# A minibinder against a putative Streptomyces oxidoreductase

The target was a putative oxidoreductase from Streptomyces, possibly a single domain of the full protein.

Target sequence: MSGPVAVVAGAATPIGREVARLLHEDGVSLVLTDINADHLAVVAAEMGQTGYGVATRVLDVNEPEAWVRLFQHVEASMGPVQILVNAADFDPGPAVAGMSVGDWARTVAINLSGVVYGLAALAPRIQGRPLPVSIMTTNGQRAEDGDHGPCYVARRAALAIADRWAGELAADGVRVVASHIPASDPGAVPALVRRAVHALDPRRAPAGSHAPEVGDS

The binder was a miniprotein of 94 residues.

Starting design: DPYEGFDEEFLEEFKERLREAVEENDEEAVEEALGDLYAEYFEDGEFSKSLLKLHKVVEFVVNFVEEELPDGPLGAWAIGRAVELFAEFVEENN

Computed backbone of the complex, before any changes:
């Protein structure tokens, strides 16, 4: 209940649920979001009992007002969001050359716009505040032969936005760390989660935090 | 209004350019129209305002192609190219 709060968008995806599990094991309270309520219930049951909170909320990442309502609810009930995980994605298939306009539009809506809407909804809640924030965003899968599919292209743009968003907030004095999660390399995820949680280290915050992270030097 | 804050005359000119390029199957003209659209709206400024404005450019292209142009490979390519151009502009300022 007293740990930092993470919102995990796309918590029912394989990488989203793994990130959520590792965050929860590290003392992070979770808000698990996805479009499918039944899948969320399964993921929430997998988190086990750690003494930290687990909540679920259905979210369509392509609805900007849904993000606003989500952050309002989470802040009122659990506290300020300090970790945002962008793991919701849509992969329509391999090559852009054969892809329909409709598939491209859906690819943009989920893989790019959903990330933008989440960041836009979060920014006013953290600007001018002393709390550190970590943003984690999954990249798109790379083709083995170097061919880049629509998901990869849209996710490249989303990663660039998250990085720039973090840089602009850092210039305004907000401690924000952005990191990329390789969706095709689950072996990298534990180190990335530790890094995201470590970025919230009270010894690096200006005030209000008192518990140093033991074992991470 | 997804187009709030954009120059309506420029956007209507862009729509005419892109429509003509797609109808003539002219990939180079699509590239040029997209490049000019992005050059017009990329500005240094507040991160969240610049980011939202740049993203609205992508959304504008997607909506226009999906709603007003014939479905086909060059329209789909135009969306993909708009996303790539957006990523390139954002990356240059990281």
């Amino acid at each position: 209940m007293s740990g930092p709060v993470a919102v995990v968008a796309g918590a029912a995806t394989p990488i989203g649920r793994e990130v959520a599990r590792l965050l929860h094991e590290d003392g992070v309270s979770l808000v698990l979001t996805d479009i499918n309520a039944d899948h969320l219930a399964v993921v929430a049951a997998e988190m086990g009992q750690t003494g930290y909170g687990v909540a679920t909320r259905v979210l369509d990442v392509n609805e900007p007002e849904a993000w606003v309502r989500l952050f309002q609810h989470v802040e009122a009930s659990m506290g300020p969001v300090q970790i945002l995980v962008n793991a919701a994605d849509f992969d329509p298939g391999p090559a852009v050359a054969g892809m329909s306009v409709g598939d491209w539009a859906r690819t943009v809506a989920i893989n790019l716009s959903g990330v933008v809407y989440g960041l836009a909804a979060l920014a006013p809640r953290i600007q001018g505040r002393p709390l550190p924030v970590s943003i984690m965003t999954t990249n798109g899968q790379r083709a083995e032969d170097g061919d880049h599919g629509p998901c990869y292209v849209a996710r490249r743009a989303a990663l660039a936005i998250a990085d720039r968003w973090a840089g602009e907030l850092a210039a305004d004095g907000v401690r924000v760390v952005a990191s990329h999660i390789p969706a095709s390399d689950p072996g990298a995820v534990p180190a990335l989660v530790r890094r995201a949680v470590h970025a919230l280290d009270p010894r690096r915050a200006p005030a209000g935090s008192h518990a140093p992270e033991v074992g991470d030097s | 209004d997804p187009y709030e804050g954009f120059d309506e005359e420029f956007l209507e000119e862009f729509k005419e350019r892109l429509r003509e390029a797609v109808e003539e199957n002219d990939e180079e003209a699509v590239e040029e129209a997209l490049g000019d659209l992005y050059a017009e709206y990329f500005e240094d400024g507040e991160f969240s305002k610049s980011l939202l404005k740049l993203h609205k450019v992508v959304e504008f292209v997607v909506n226009f192609v999906e709603e007003e142009l014939p479905d086909g490979p060059l329209g789909a390519w135009a969306i993909g190219r708009a996303v790539e151009l957006f990523a390139e502009f954002v990356e240059e300022n990281n």

The site on the target was mostly helical. One stretch ran from the loop residues M99 and S100 through V101, W104, V108 and L112 to A123. A second ran from V153 through A157, I161 and W165 to E168, with the charged R156 and R164 among its nonpolar side chains. The starting binder met this surface mainly with helices 3 and 4 and nearby loops.

All structures and effects on binding described here were computed, so they are plausible estimates and not measurements. Each design was made from the best one so far, called the working design, and compared with it.

## Helix 4, the F47 loop and position 62

Binding to the target was first examined for V83E+V90I+N94I, and the prediction was a large loss relative to the starting design. On binder helix 4, V83 had rested against target V153, and V90 against target A160 and R164, while the terminal N94 had only grazed R164. The variant could not be placed reliably on the target, so its new contacts were unknown. Burying a glutamate beside a nonpolar side chain is usually costly, which made V83E a suspect, but the three mutations were not separated.

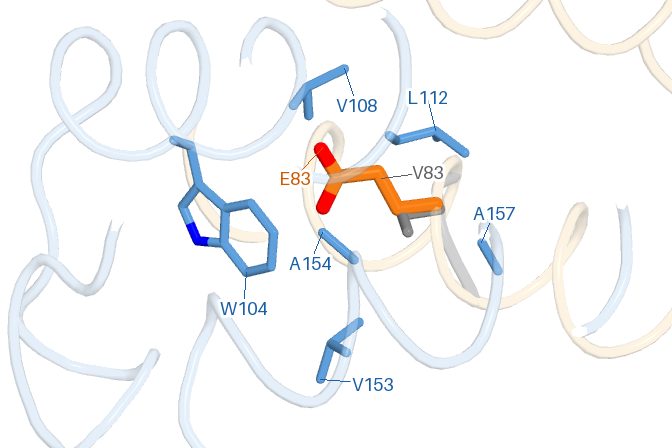
V83E, with the variant laid onto the earlier design's pose, showing the old side chain in gray, the new one in orange and target residues, including W104, V153 and A157, in blue. Only one of the repeated predictions is pictured each time, with dashes for its possible hydrogen bonds; the text counts only contacts that most of the models share.

In terms of predicted binding, F47V+E84R+F89Y was a long step backward from the working design. The binder's loop residue F47 had lain against target R164, W165 and E168. The smaller valine kept no lasting contact, and binder L51 also lost its packing against target I161. Binder position 84, previously just brushing target V153, now put a positive charge near target R156, while position 89 made no steady contact with either side chain. Lost packing and charge repulsion were both possible causes.

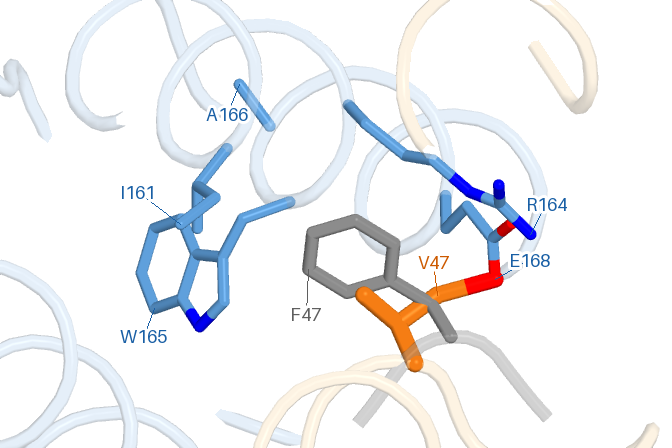
F47V beside target I161, R164, W165 and E168.

With V83F installed, the binder was predicted to be far inferior. The valine's contact with target V153 gave way to a complex with no dependable arrangement, and this time a single mutation was responsible. Phenylalanine is nonpolar like valine, so the likely difficulty was the size and shape of its ring. A close-fitting nonpolar space would also be consistent with the earlier design containing V83E.

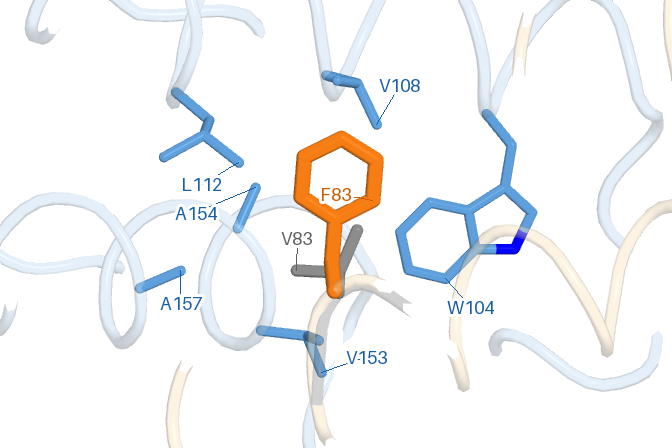
V83F, with the variant laid onto the earlier design's pose, among target W104, V108, L112, V153 and A157.

With V62I, the modelled binder gripped the target much worse. V62, on binder helix 3, had sat against target A105 and V108, and isoleucine touched the same residues. The contacts therefore did not explain the loss, although a snug fit may have left no room for an extra carbon. The starting sequence remained the working design.

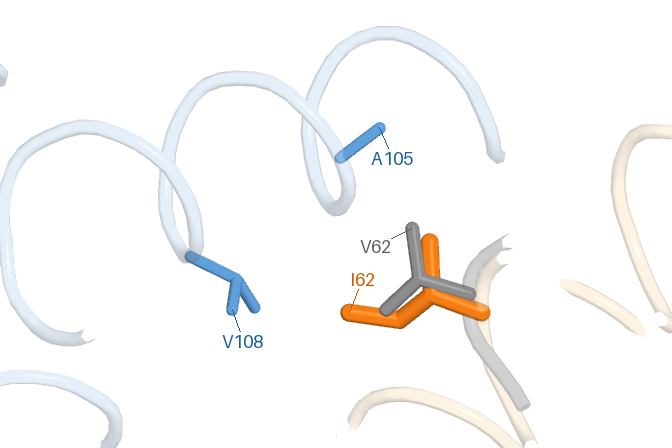
V62I against target A105 and V108.

## Helix 3 and the start of helix 4

Swapping in L51A+G75A+A76S left a design predicted to bind the target more strongly. On binder helix 3, L51 had leaned on target I161. The alanine instead lay against target R164 and W165, and its backbone formed a hydrogen bond to target E168, although binder F47 lost its contact with R164. On helix 4, A76 had packed against target V101, whereas serine made a hydrogen bond to the backbone of target M99. Binder position 75 only skimmed V101 before and after.

A shorter side chain at 51 may have let the binder's backbone approach more closely, and a small hydroxyl at 76 suited the exposed backbone of a target loop. No mutation could be credited alone, and all three were carried forward as the new working design.

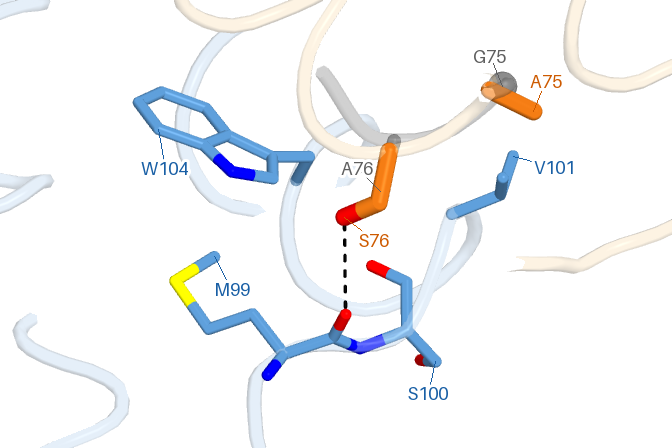
A76S and G75A near target M99, S100, V101 and W104.

Against this working design, K56R was predicted to leave binding about the same. Neither lysine nor arginine at this helix 3 position made a persistent contact with the target, and the positive charge was preserved. Elsewhere, binder E91 gained packing against target R156 without an evident benefit. The mutation was not kept.

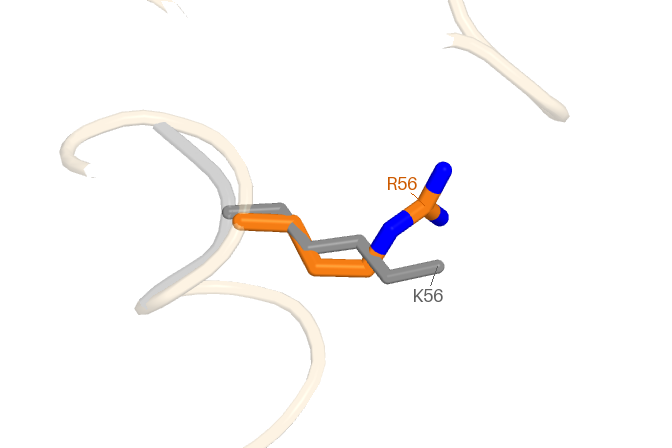
K56R, with no target residue close enough to be drawn.

When binding was examined for S50L+S76Y+E88I, the computed result was a large loss. Tyrosine at binder position 76 spread across target M99, S100, V101 and W104, but gave up the serine's hydrogen bond. Binder D71 lost both its packing and its hydrogen bond with target V101, and binder L52 left target A120. Loop position 50 lost its faint contact with target E168, while position 88 stayed at the fringe of target R156.

New contacts from binder F47 to target R164, and from binder S48 to target W165 and E168, did not compensate. One reading was that the bulky tyrosine had displaced well-placed hydrogen bonds, though the other mutations may have contributed.

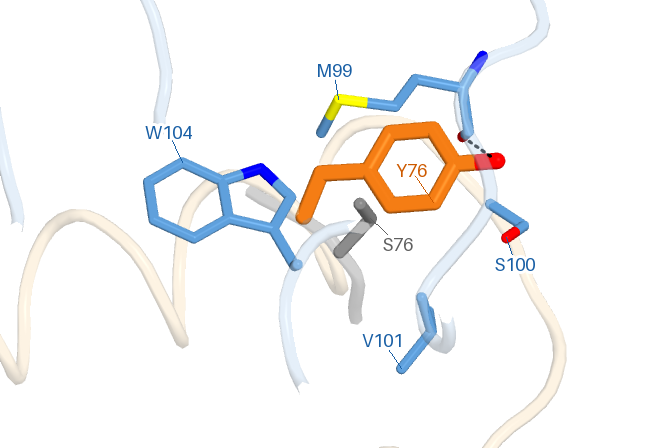
S76Y beside target M99, S100, V101 and W104.

For predicted binding, E59F was a major setback. The glutamate on binder helix 3 had formed a hydrogen bond with target Y117. Phenylalanine, which has no polar group to do this, lay against target V108, A109 and S113 instead. Meanwhile binder H55 lost its packing with target S113, binder V62 lost target V108, and binder D71 lost its hydrogen bond to the backbone of target V101. The ring appeared to compete for surface that its neighbours had already covered.

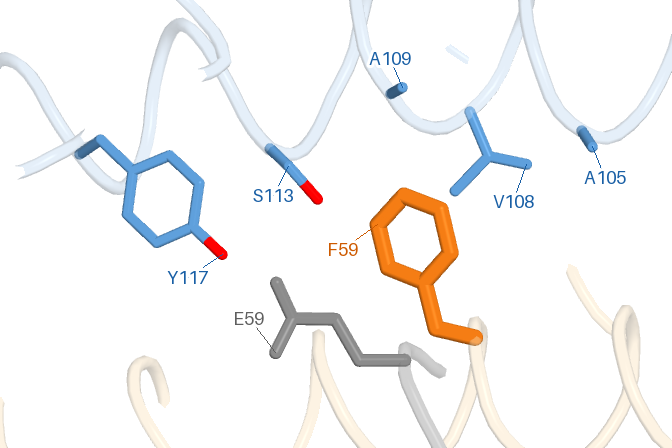
E59F among target V108, A109, S113 and Y117.

## Along the faces of helices 3 and 4

With E84R installed, the binder was expected to be roughly equivalent to the working design. The glutamate on helix 4 had hardly reached target V153. Arginine formed a salt bridge with target D147 and a hydrogen bond with target H148, but also approached the positive R156. Binder V83 gained contact with target A154, while binder V90 lost target R164. These effects may have cancelled, and the mutation was not kept. The result suggested that E84R alone had not caused the loss with F47V+E84R+F89Y, although the background sequence had since changed.

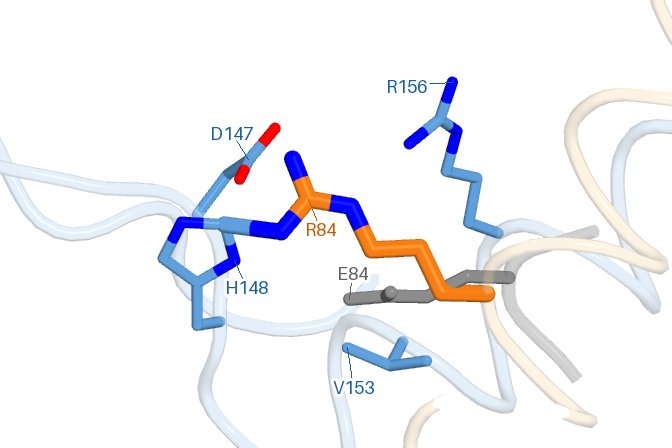
E84R near target D147, H148, V153 and R156.

With L52D+E66D+E88R, the binder was predicted to hold the target far less well. L52, on binder helix 3, had nestled against the nonpolar target residues L119, A120 and W165, whereas aspartate only brushed target V116. The other positions changed little: binder residue 66 still lay against target V101, and residue 88 remained barely within reach of target R156. Exchanging a well-packed leucine for a short, charged side chain was the likeliest cause, though it was not tested alone.

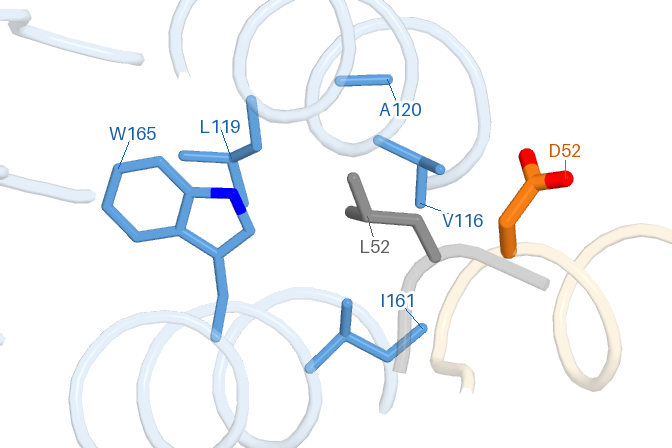
L52D beside target V116, L119, A120 and W165.

Swapping in E84D+A87G+N94K left a much weaker binder in the prediction. On helix 4, A87 had fitted against target R156 and A157, but glycine made only glancing contact with target A157 and A160. At the binder's end, N94 had rested on target R164, and lysine did not maintain that contact. Binder D84 gained packing with target V153 and a salt bridge to R156, and binder V83 reached target A154, yet these were not enough. Glycine both removes a methyl group and tends to destabilize helices, while lysine is a poor charge match for arginine, so either could have contributed.

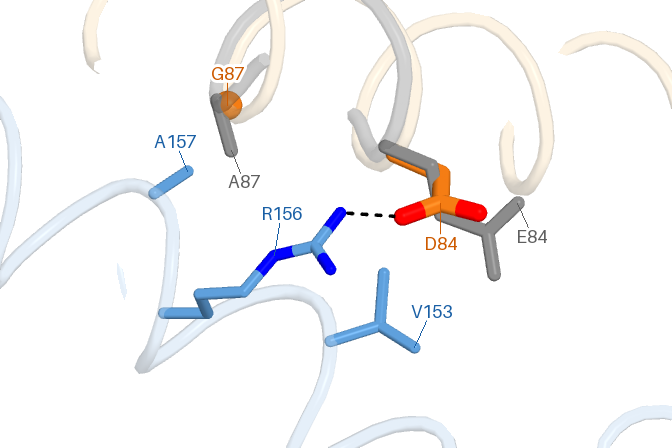
E84D and A87G near target V153, R156 and A157.

Against the working design, V62L+G80Q+E91D was predicted to give a far poorer binder. Leucine at binder position 62 retained the contacts with target A105 and V108. On helix 4, G80 had lightly touched target W104 and V153, and glutamine now pressed against W104. Shortening binder E91 to aspartate removed its salt bridge to target R156, and binder A87 also lost contact with that arginine. The causes could not be separated, but the result echoed V62I, another enlargement at position 62.

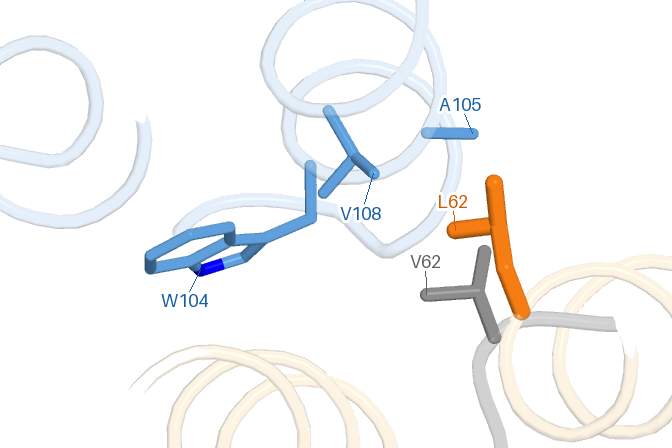
V62L beside target W104, A105 and V108.

## The end of helix 4 and the loop before helix 3

Binding was next examined for F86L, and the predicted result was a gain over the working design. Phenylalanine on binder helix 4 had packed against target A157 and I161, and leucine kept both partners. The differences appeared elsewhere, as binder S76 gained packing against target V101 and binder E91 against target R156. A smaller nonpolar side chain may have allowed the whole helix to settle more closely. F86L was carried forward into the working design.

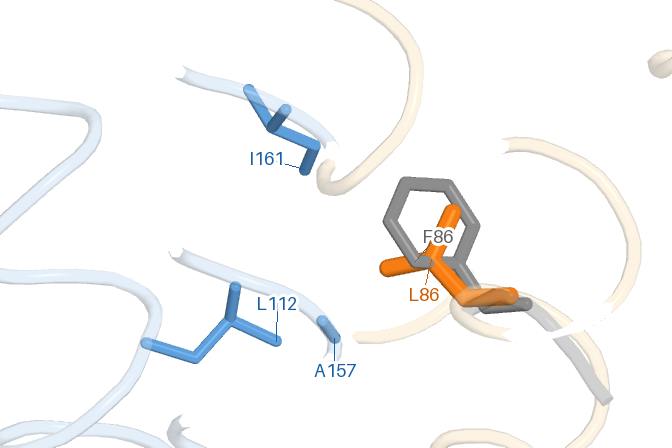
F86L among target L112, A157 and I161.

In terms of computed binding, S50R+F89D+E91D was neither a gain nor a loss. Binder S50 had grazed target E168, and arginine there came near the like charge of target R164. Position 89 remained at the edge of R164. Binder D91 gave up the glutamate's packing and salt bridge with target R156, and only skimmed A160 and R164.

The nearby contacts also shifted. Binder S48 and A51 lost their backbone hydrogen bonds, A51 left target R164, binder F47 gained target I161, and binder E46 approached the negative target residues E168 and D172. The contacts did not explain why so many apparent costs were tolerated, but the salt bridge from position 91 seemed dispensable in this setting. The mutations were not kept.

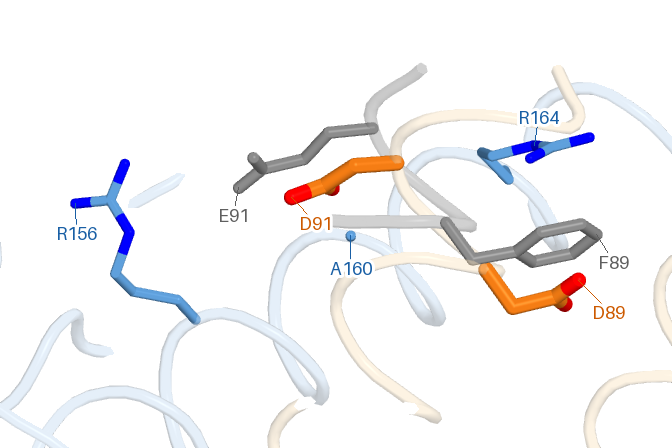
E91D and F89D near target R156, A160 and R164.

With K49R installed, the binder was predicted to be about as good as before. Lysine in this binder loop had made marginal contact with target R164 and E168, and arginine only brushed E168. As with K56R, preserving the charge at a peripheral position appeared to matter little, and the working design stayed as it was.

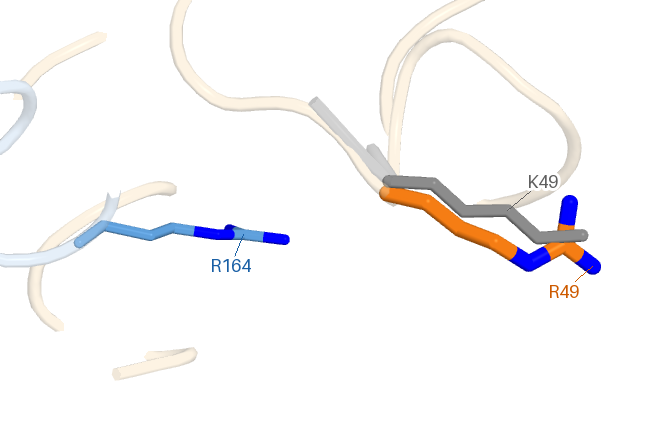
K49R near target R164.

## The interface as a whole

The best design carried L51A+G75A+A76S+F86L. It was predicted to bind far better than the starting design, and its interface was modelled with confidence.

Final design: DPYEGFDEEFLEEFKERLREAVEENDEEAVEEALGDLYAEYFEDGEFSKSALKLHKVVEFVVNFVEEELPDGPLASWAIGRAVELLAEFVEENN

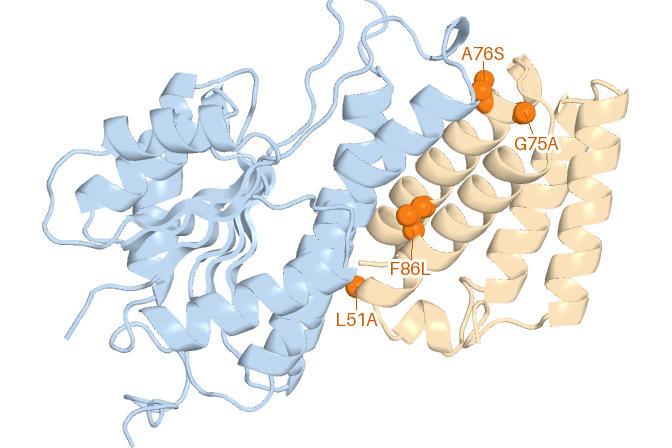
The whole final complex, with the target in pale blue, the binder in pale orange and the side chains that differ from the start as orange spheres.

The predictions favored small and medium nonpolar side chains across the middle of this site. On binder helix 3, these were L52 against target L119, A120 and W165, and V62 against target A105 and V108. On helix 4, they were V83 against target V153, L86 against A157 and I161, and A87 against R156 and A157. Binder H55, I79 and V90 also lined the interface, though none was varied alone.

Around that core, the favored design made specific hydrogen bonds. Binder E59 reached target Y117, D71 and the small S76 bonded to the target backbone at V101 and M99, and the backbones of S48 and A51 met target R164 and E168. Arginine was tolerated at binder positions 49, 56 and 84 without a predicted benefit.

The predictions argued against enlarging V62 or V83 and against replacing E59 with phenylalanine. Less certainly, because these mutations came in groups, they disfavored a negative charge at 52 or 83, a bulky residue at 76 and glycine at 87. Overall, they favored a compact nonpolar face that left room for the surrounding hydrogen bonds to form.